The target is the ribonuclease P protein component from Mycoplasmatota.

Target sequence: MKKKYRLQKSWEFDAVIKTGKQLVNSYLIMYYESAPNFKIGITVPKKFCNAVKRNYYKRQVKAILHSLGIYNLNFHFVLILRKSFLNLNFQSKHNTTKKLFNKFHEK

Starting nanobody, numbered sequentially along the chain: DVQLVESGGGLVQAGGSLRLSCAASGFTVSDNSMYWGRQAPGKGREWVSDISGGSGKTYYASSVKGRFTISRDNAKNTLYLQMNNLKPEDTALYYCVKLAFLPGFDVDFVWGQGTQVTVSS

Co-folded model of the target and the binder:
């Protein structure tokens, strides 16, 4: 995922969370805010696993987001992985992430 | 110091109702995303419902949608789960859960001790 598509500043993260706008499913919590460009922060709680595994799970999610073709959305997102997401195989991770973004498009 | 104290569990016949409470201290319930989770005997923890901080928008797992209602009372700083039309498969230890936002773009899920719900057939 290109650096321009990542939330990098604490105030960008805080702004998205403060909107209180979210969509959820059994595996993911997504916060969102209208913005002039696409950015996303992917969060794996540090208590769930070590840094190596957190980076592995983030890479899986980045690959899924790339395949969904969502980089043209004018929104900032914070995507929080529930522990149950980490236990899914890759196809299930892909399907549940896709369903969440389909829900976002329908709203 | 954050505390989450669940109560209201018990033994109930199938088709019955219970209302769970979570008394919170150390933070304001209405400012935080709050959740109910559960763990059935011999199974992993399962997400049940959540209510967003601020807006109060609610969400439900498909297994409980239409039967359970999450709510909060800001004056009492308390989270509730109204459970109607209970089924034996709802038997579980029910947990109140808080989402905490931490420095460095980190989050934590803070769990209470749980309250037991047992549904007999």
């Amino acid at each position: 995922m290109k650096k321009k598509y990542r939330l990098q500043k604490s105030w960008e993260f805080d702004a998205v969370i403060k909107t209180g706008k979210q969509l959820v499913n059994s595996y993911l919590i997504m916060y969102y805010e209208s913005a002039p460009n696409f950015k996303i922060g992917i969060t794996v709680p540090k208590k769930f696993c070590n840094a190596v595994k957190r980076n592995y799970y983030k890479r899986q999610v980045k690959a899924i987001l790339h395949s969904l073709g969502i980089y043209n959305l004018n929104f900032h997102f914070v995507l929080i992985l529930r522990k149950s997401f980490l236990n899914l195989n890759f196809q299930s991770k892909h399907n549940t992430t896709k369903k969440l973004f389909n829900k976002f498009h329908e709203k | 110091d954050v505390q989450l104290v669940e109560s209201g569990g018990g033994l109930v016949q199938a088709g019955g109702s219970l209302r769970l409470s979570c008394a919170a201290s150390g933070f304001t319930v209405s400012d935080n995303s709050m959740y109910w989770g559960r763990q059935a005997p011999g199974k992993g923890r399962e997400w049940v419902s959540d209510i967003s901080g601020g807006s109060g928008k609610t969400y439900y797992a498909s297994s409980v949608k239409g039967r359970f209602t999450i709510s909060r009372d800001n004056a009492k700083n308390t989270l509730y789960l109204q459970m109607n039309n209970l089924k034996p498969e709802d038997t579980a230890l029910y947990y109140c859960v808080k989402l905490a936002f931490l420095p460095g773009f980190d989050v934590d899920f803070v769990w209470g001790q749980g309250t037991q719900v047992t549904v007999s057939s």

All structures and binding effects described here are predicted by computation, and none has been measured.

## Round 1: S33→L

Binder S33, in CDR1, hydrogen-bonds to target Q22 and Y31. Swapping it for leucine brings a large predicted gain, and the variant becomes the current lead. L33 rests against target V24 and I29, binder G53 gains a backbone hydrogen bond to Q22, and binder Y35 leaves I29. This nonpolar patch probably suits leucine better than a small hydroxyl.

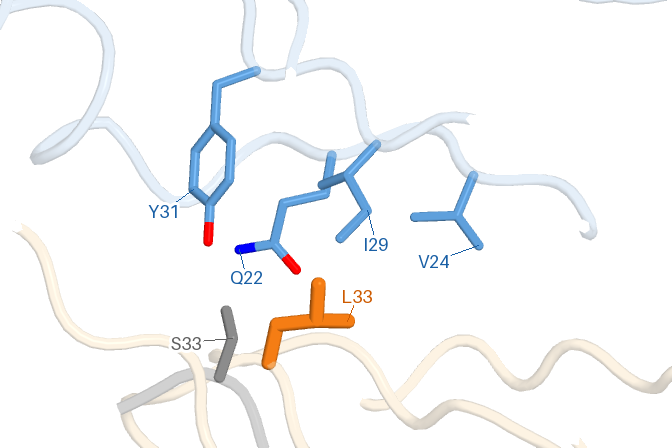
S33→L beside target Q22, V24, I29 and Y31, with the old side chain gray, the new one orange and target residues blue. Throughout, dashed lines are the polar contacts of just the one model drawn; the discussion ignores those that don't recur across predictions.

## Round 2: G53→E/D106→E

G53 in CDR2 bonds through its backbone to target Q22, while D106 in CDR3 touches target K46 and hydrogen-bonds to its backbone. The predicted effect is strongly negative, so the lead is unchanged. No reliable binding arrangement emerges, and neither swap can be singled out.

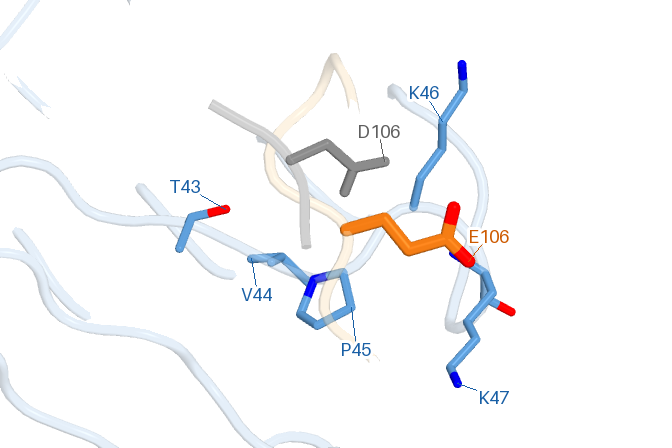
D106→E near target T43 through K47.

## Round 3: G53→A/D106→E

Alanine now replaces the glycine bonded to target Q22, again with glutamate at the position touching target K46. This pair is predicted to be very damaging and is dropped. The complex cannot be modelled with confidence. Position 53 may need glycine's backbone freedom, although the shared D106→E swap confounds that reading.

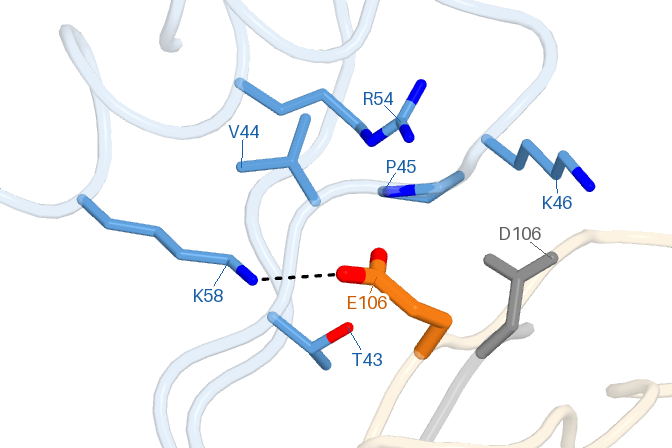
D106→E with target P45, K46, R54 and K58.

## Round 4: D108→G

D108 in CDR3 lies against target K47 and forms a salt bridge with it. Removing the side chain produces a large predicted loss, and aspartate stays. G108 makes no lasting target contact, and binder V107 loses target P45. The missing charge pair is the likely cause, perhaps compounded by a looser loop.

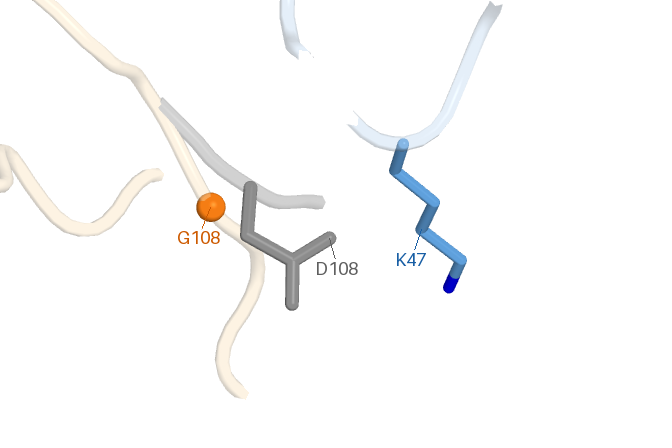
D108→G next to target K47.

## Round 5: F105→E

F105 in CDR3 covers target L7, Q8, K9, S10 and F13, and its backbone hydrogen-bonds to T43. Glutamate is predicted to be severely damaging and is not kept. The variant has no dependable placement on the target. A carboxylate is probably a poor substitute for a nonpolar group beside L7 and F13.

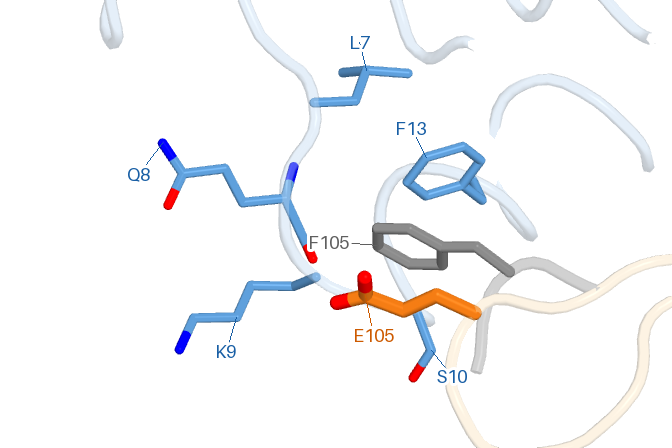
F105→E among target L7, Q8, K9, S10 and F13.

## Round 6: S52→L/F105→M

S52 in CDR2 touches target Q22, while F105 covers target L7 through S10 and F13. The predicted effect is positive, and both swaps enter the current lead. L52 reaches V24 as well as Q22, whereas M105 retains only Q8 and F13, without the T43 bond. Binder L33 and V107 lose target I29 and P45, respectively. Added nonpolar contact at V24 may outweigh these losses, but neither swap is tested alone.

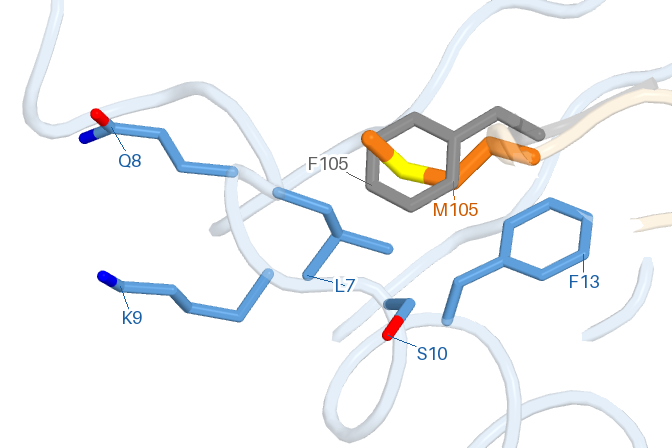
F105→M against target L7 through S10 and F13.

## Round 7: D106→E

D106, which touches target K46 and bonds to its backbone, is lengthened by one methylene. The result is a predicted loss, leaving the lead as it is. E106 still touches K46 but lacks the hydrogen bond, binder D108 loses its salt bridge to target K47, and framework W47 leaves target N25. These losses apparently outweigh new contacts from binder M105 to target L7 and S10 and a backbone bond from binder V107 to K46.

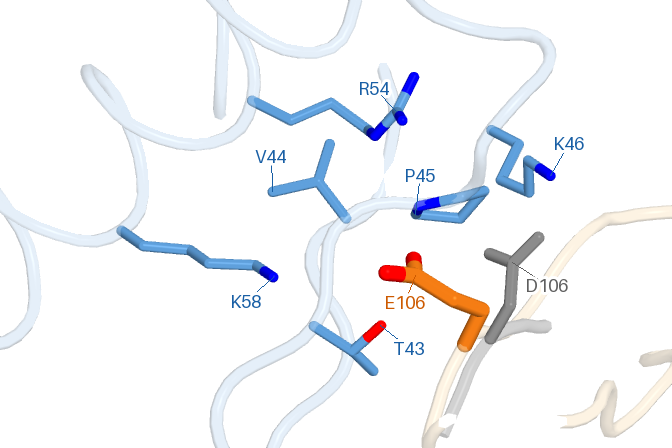
D106→E beside target T43 through K46, R54 and K58.

## Round 8: F109→V

F109 in CDR3 contacts target I29, P45, F48 and I80. Valine is predicted to be advantageous and is carried forward. V109 sits against target P45, K47 and F48, with a backbone hydrogen bond to K47. Binder V107 gains a backbone bond to target K46 as D106 loses its own, binder M105 adds target L7 and S10, and framework W47 leaves target N25. The smaller side chain may let CDR3 settle closer along the target loop.

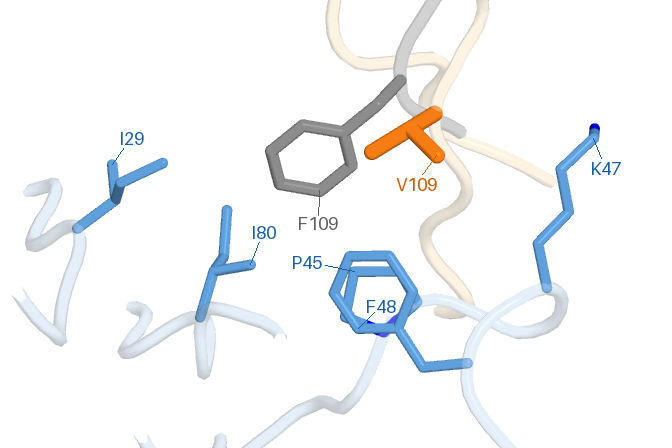
F109→V with target I29, P45, K47, F48 and I80.

## Round 9: M105→V/D106→E

M105 touches target L7, Q8, S10 and F13, and D106 touches target K46. A large predicted loss follows, and both swaps are discarded. V105 reaches only F13, while E106 keeps K46 and adds a salt bridge to target R54. Valine may be too short for this patch, although the glutamate could share responsibility.

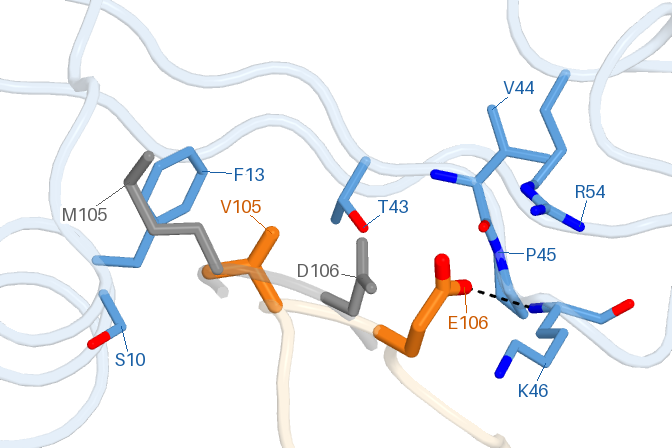
M105→V/D106→E near target S10, F13, K46 and R54.

## Round 10: D108→Y

In the current lead, D108 touches target K46 and K47, hydrogen-bonds to both backbones and pairs with the K47 charge. Tyrosine has a strongly negative predicted effect and is not adopted. No trustworthy bound structure results. A bulky, neutral ring probably cannot reproduce the compact carboxylate's interactions.

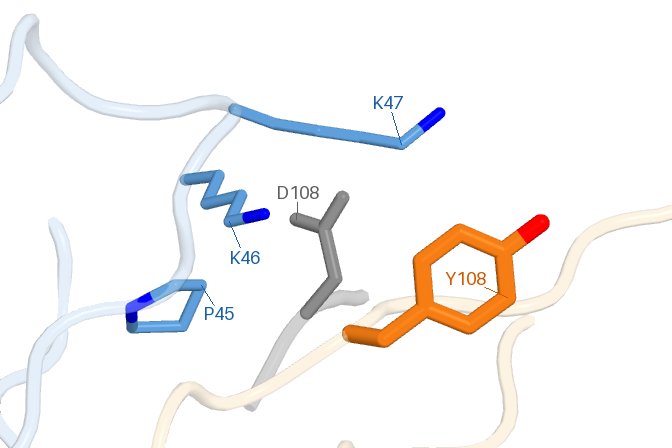
D108→Y alongside target P45, K46 and K47.

## Round 11: D108→I/V109→P

D108 bonds to target K46 and K47, while V109 touches target P45, K47 and F48 and makes a backbone bond to K47. Together the swaps are predicted to be highly damaging, so the lead stands. The new contacts are uncertain. Isoleucine removes the charge, and proline restricts the backbone and removes its amide hydrogen, so either could disrupt pairing with the target loop.

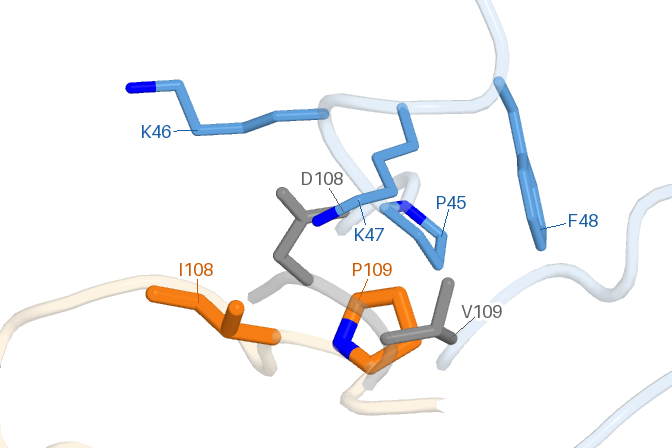
D108→I/V109→P overlaid on the earlier design's pose, with target P45 through F48.

## Round 12: L102→I/D108→N

L102 in CDR3 only grazes target K46, whereas D108 bonds to both K46 and K47. The predicted loss is large, and neither swap is retained. Modelling finds no convincing complex. Asparagine keeps roughly aspartate's shape, which suggests that charge matters at 108, but a cost from I102 cannot be excluded.

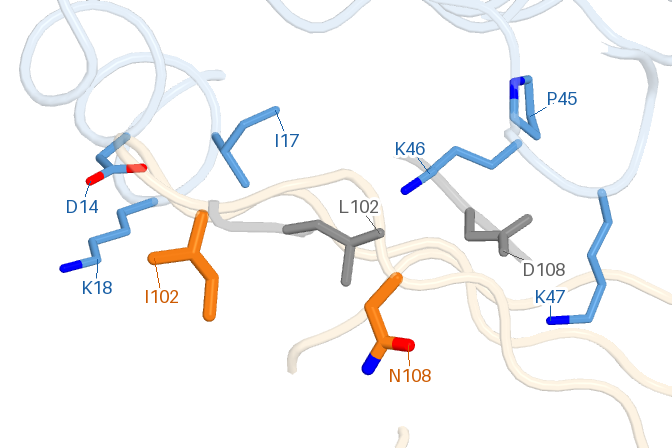
L102→I/D108→N superimposed on the earlier design's pose, near target D14, I17, K18, K46 and K47.

## Round 13: G53→E/Y59→Q

Within CDR2, the G53 backbone bonds to target Q22 and Y59 rests on target V24. The predicted effect is sharply negative, and the lead keeps both original residues. The variant's position on the target is unresolved. Crowding at 53 and reduced cover for V24 are both plausible causes.

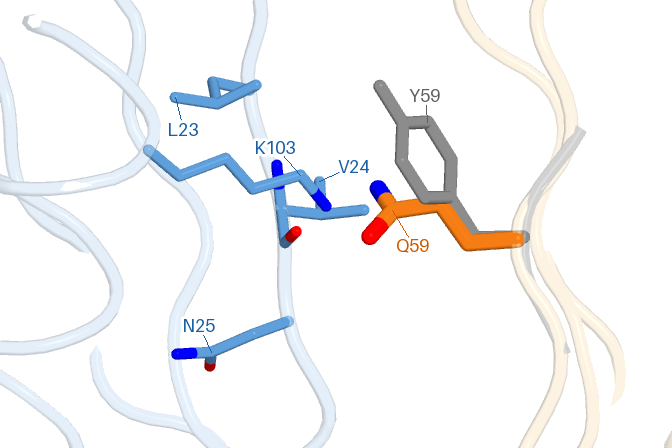
Y59→Q laid onto the earlier design's pose, with target L23, V24, N25 and K103.

## Round 14: L33→M/F101→E

L33 touches target Q22 and I29, and F101 in CDR3 sits among target F13, I17, Y31 and I80. The pair is predicted to be very damaging and is set aside. No contacts can be assigned reliably. Placing a charge in that hydrophobic cluster is probably costly, though the methionine's contribution is unknown.

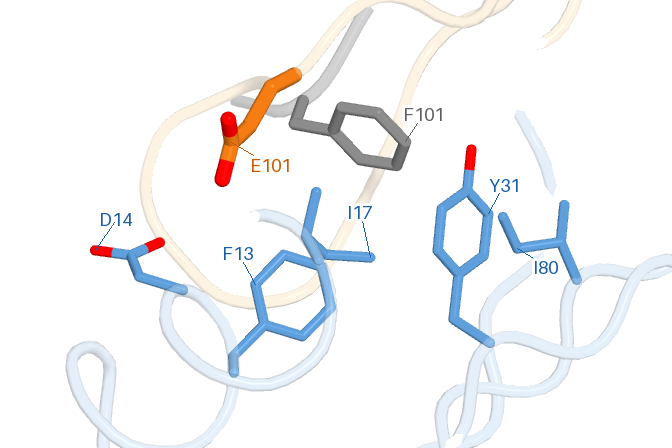
F101→E overlaid on the earlier design's pose, among target F13, D14, I17, Y31 and I80.

## Round 15: V109→Y

V109 lies against target P45, K47 and F48. Tyrosine gives a large predicted loss, so valine remains. Y109 keeps P45, F48 and the backbone bond to K47, and binder D106 gains a salt bridge to target K46. However, binder D108 loses its K47 salt bridge and its bond to the K46 backbone. As with phenylalanine, a ring here may hinder the fit of neighboring residues.

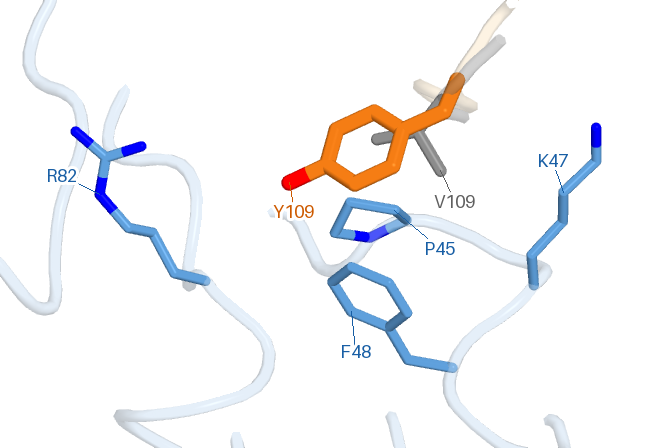
V109→Y beside target P45, K47, F48 and R82.

## Round 16: L52→D/M105→G

L52 covers target Q22 and V24, while M105 spans target L7, Q8, S10 and F13. With a strongly negative predicted effect, the combination is dropped. It yields no well-defined binding mode. Both swaps remove nonpolar surface, which likely matters, but their effects cannot be separated.

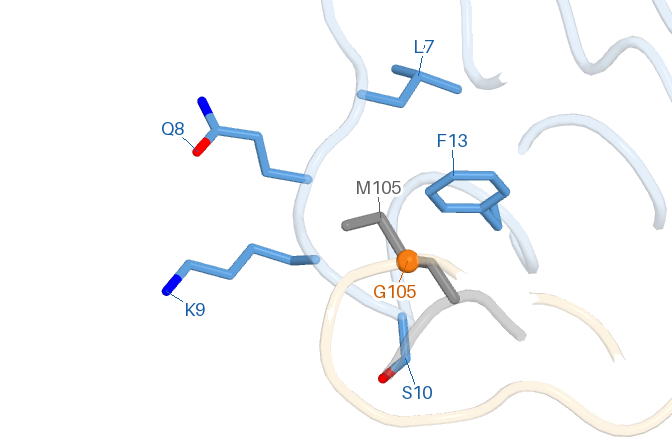
M105→G near target L7 through S10 and F13.

## Round 17: D50→W

D50 in CDR2 forms a salt bridge with target R82. Tryptophan is predicted to be severely damaging, and the lead is unchanged. The variant cannot be placed with confidence. Losing the charge pair, adding a bulky ring, or both could explain the result.

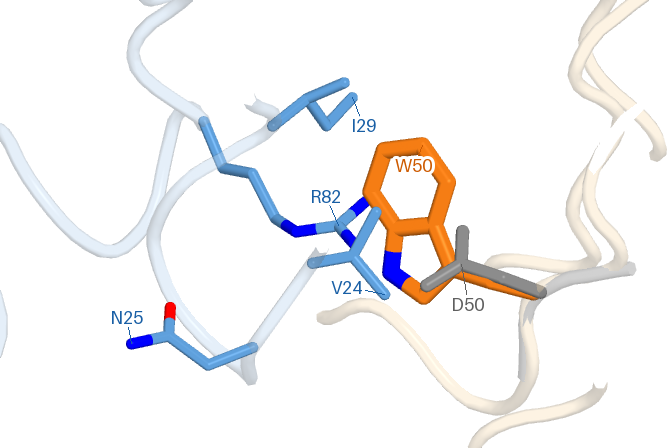
D50→W superimposed on the earlier design's pose, with target V24, N25, I29 and R82.

## Round 18: F101→L/D106→E

F101 contacts target F13, I17, Y31 and I80, and D106 touches target K46. The swaps bring a predicted gain and join the current lead. L101 keeps F13 and I17 but trades Y31 and I80 for D14 and K18. E106 keeps K46 and forms a salt bridge with target K58. Binder L102, M105 and V107 gain contact with target K46, K9 and F13, respectively. Because D106→E alone is unfavorable in an earlier lead, its effect may depend on its neighbors, or leucine may offset its cost.

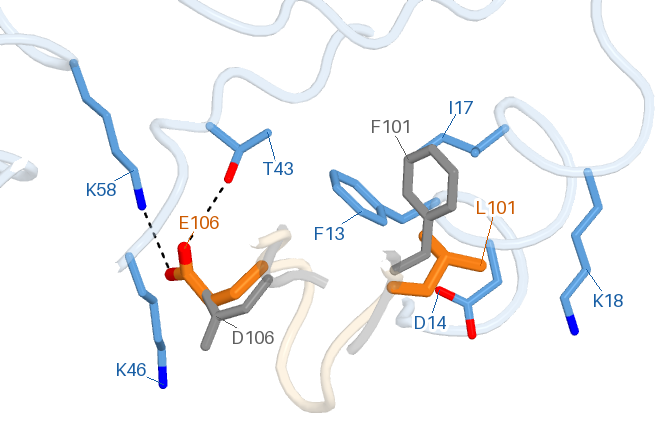
F101→L/D106→E with target F13, D14, I17, K18, K46 and K58.

## The resulting design and what the predictions favor

The best design overall carries S33→L/S52→L/F101→L/F105→M/D106→E/F109→V. It shows a large predicted gain over the start and has a confidently modelled interface.

Final sequence: DVQLVESGGGLVQAGGSLRLSCAASGFTVSDNLMYWGRQAPGKGREWVSDILGGSGKTYYASSVKGRFTISRDNAKNTLYLQMNNLKPEDTALYYCVKLALLPGMEVDVVWGQGTQVTVSS

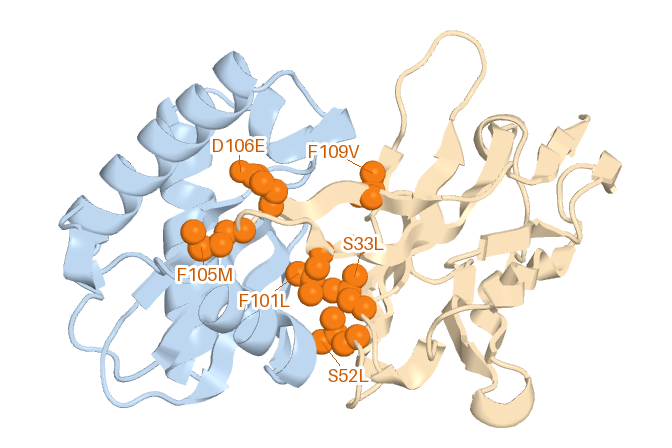
The whole final complex, with the target pale blue, the binder pale orange and side chains that differ from the start as orange spheres.

The predictions favor a CDR3 that follows the target's P45–F48 loop, with aspartate at 108 facing K47, a compact valine at 109, and backbone hydrogen bonds from 107 and 109. They also favor leucine at 101 and methionine at 105 around target F13. Glutamate at 106 can reach target K58, but appears in only one advantageous combination.

Around target Q22, V24 and I29, the preferred binder has leucines at 33 and 52 and retains G53 and Y59, while its D50 pairs with target R82. The clearest changes to avoid are removing the acid at 108, a bulky ring at 50 or 109, and a negative charge at 105. Evidence from paired swaps also argues, less firmly, against acids at 52 or 101, short residues at 105 and a side chain at 53.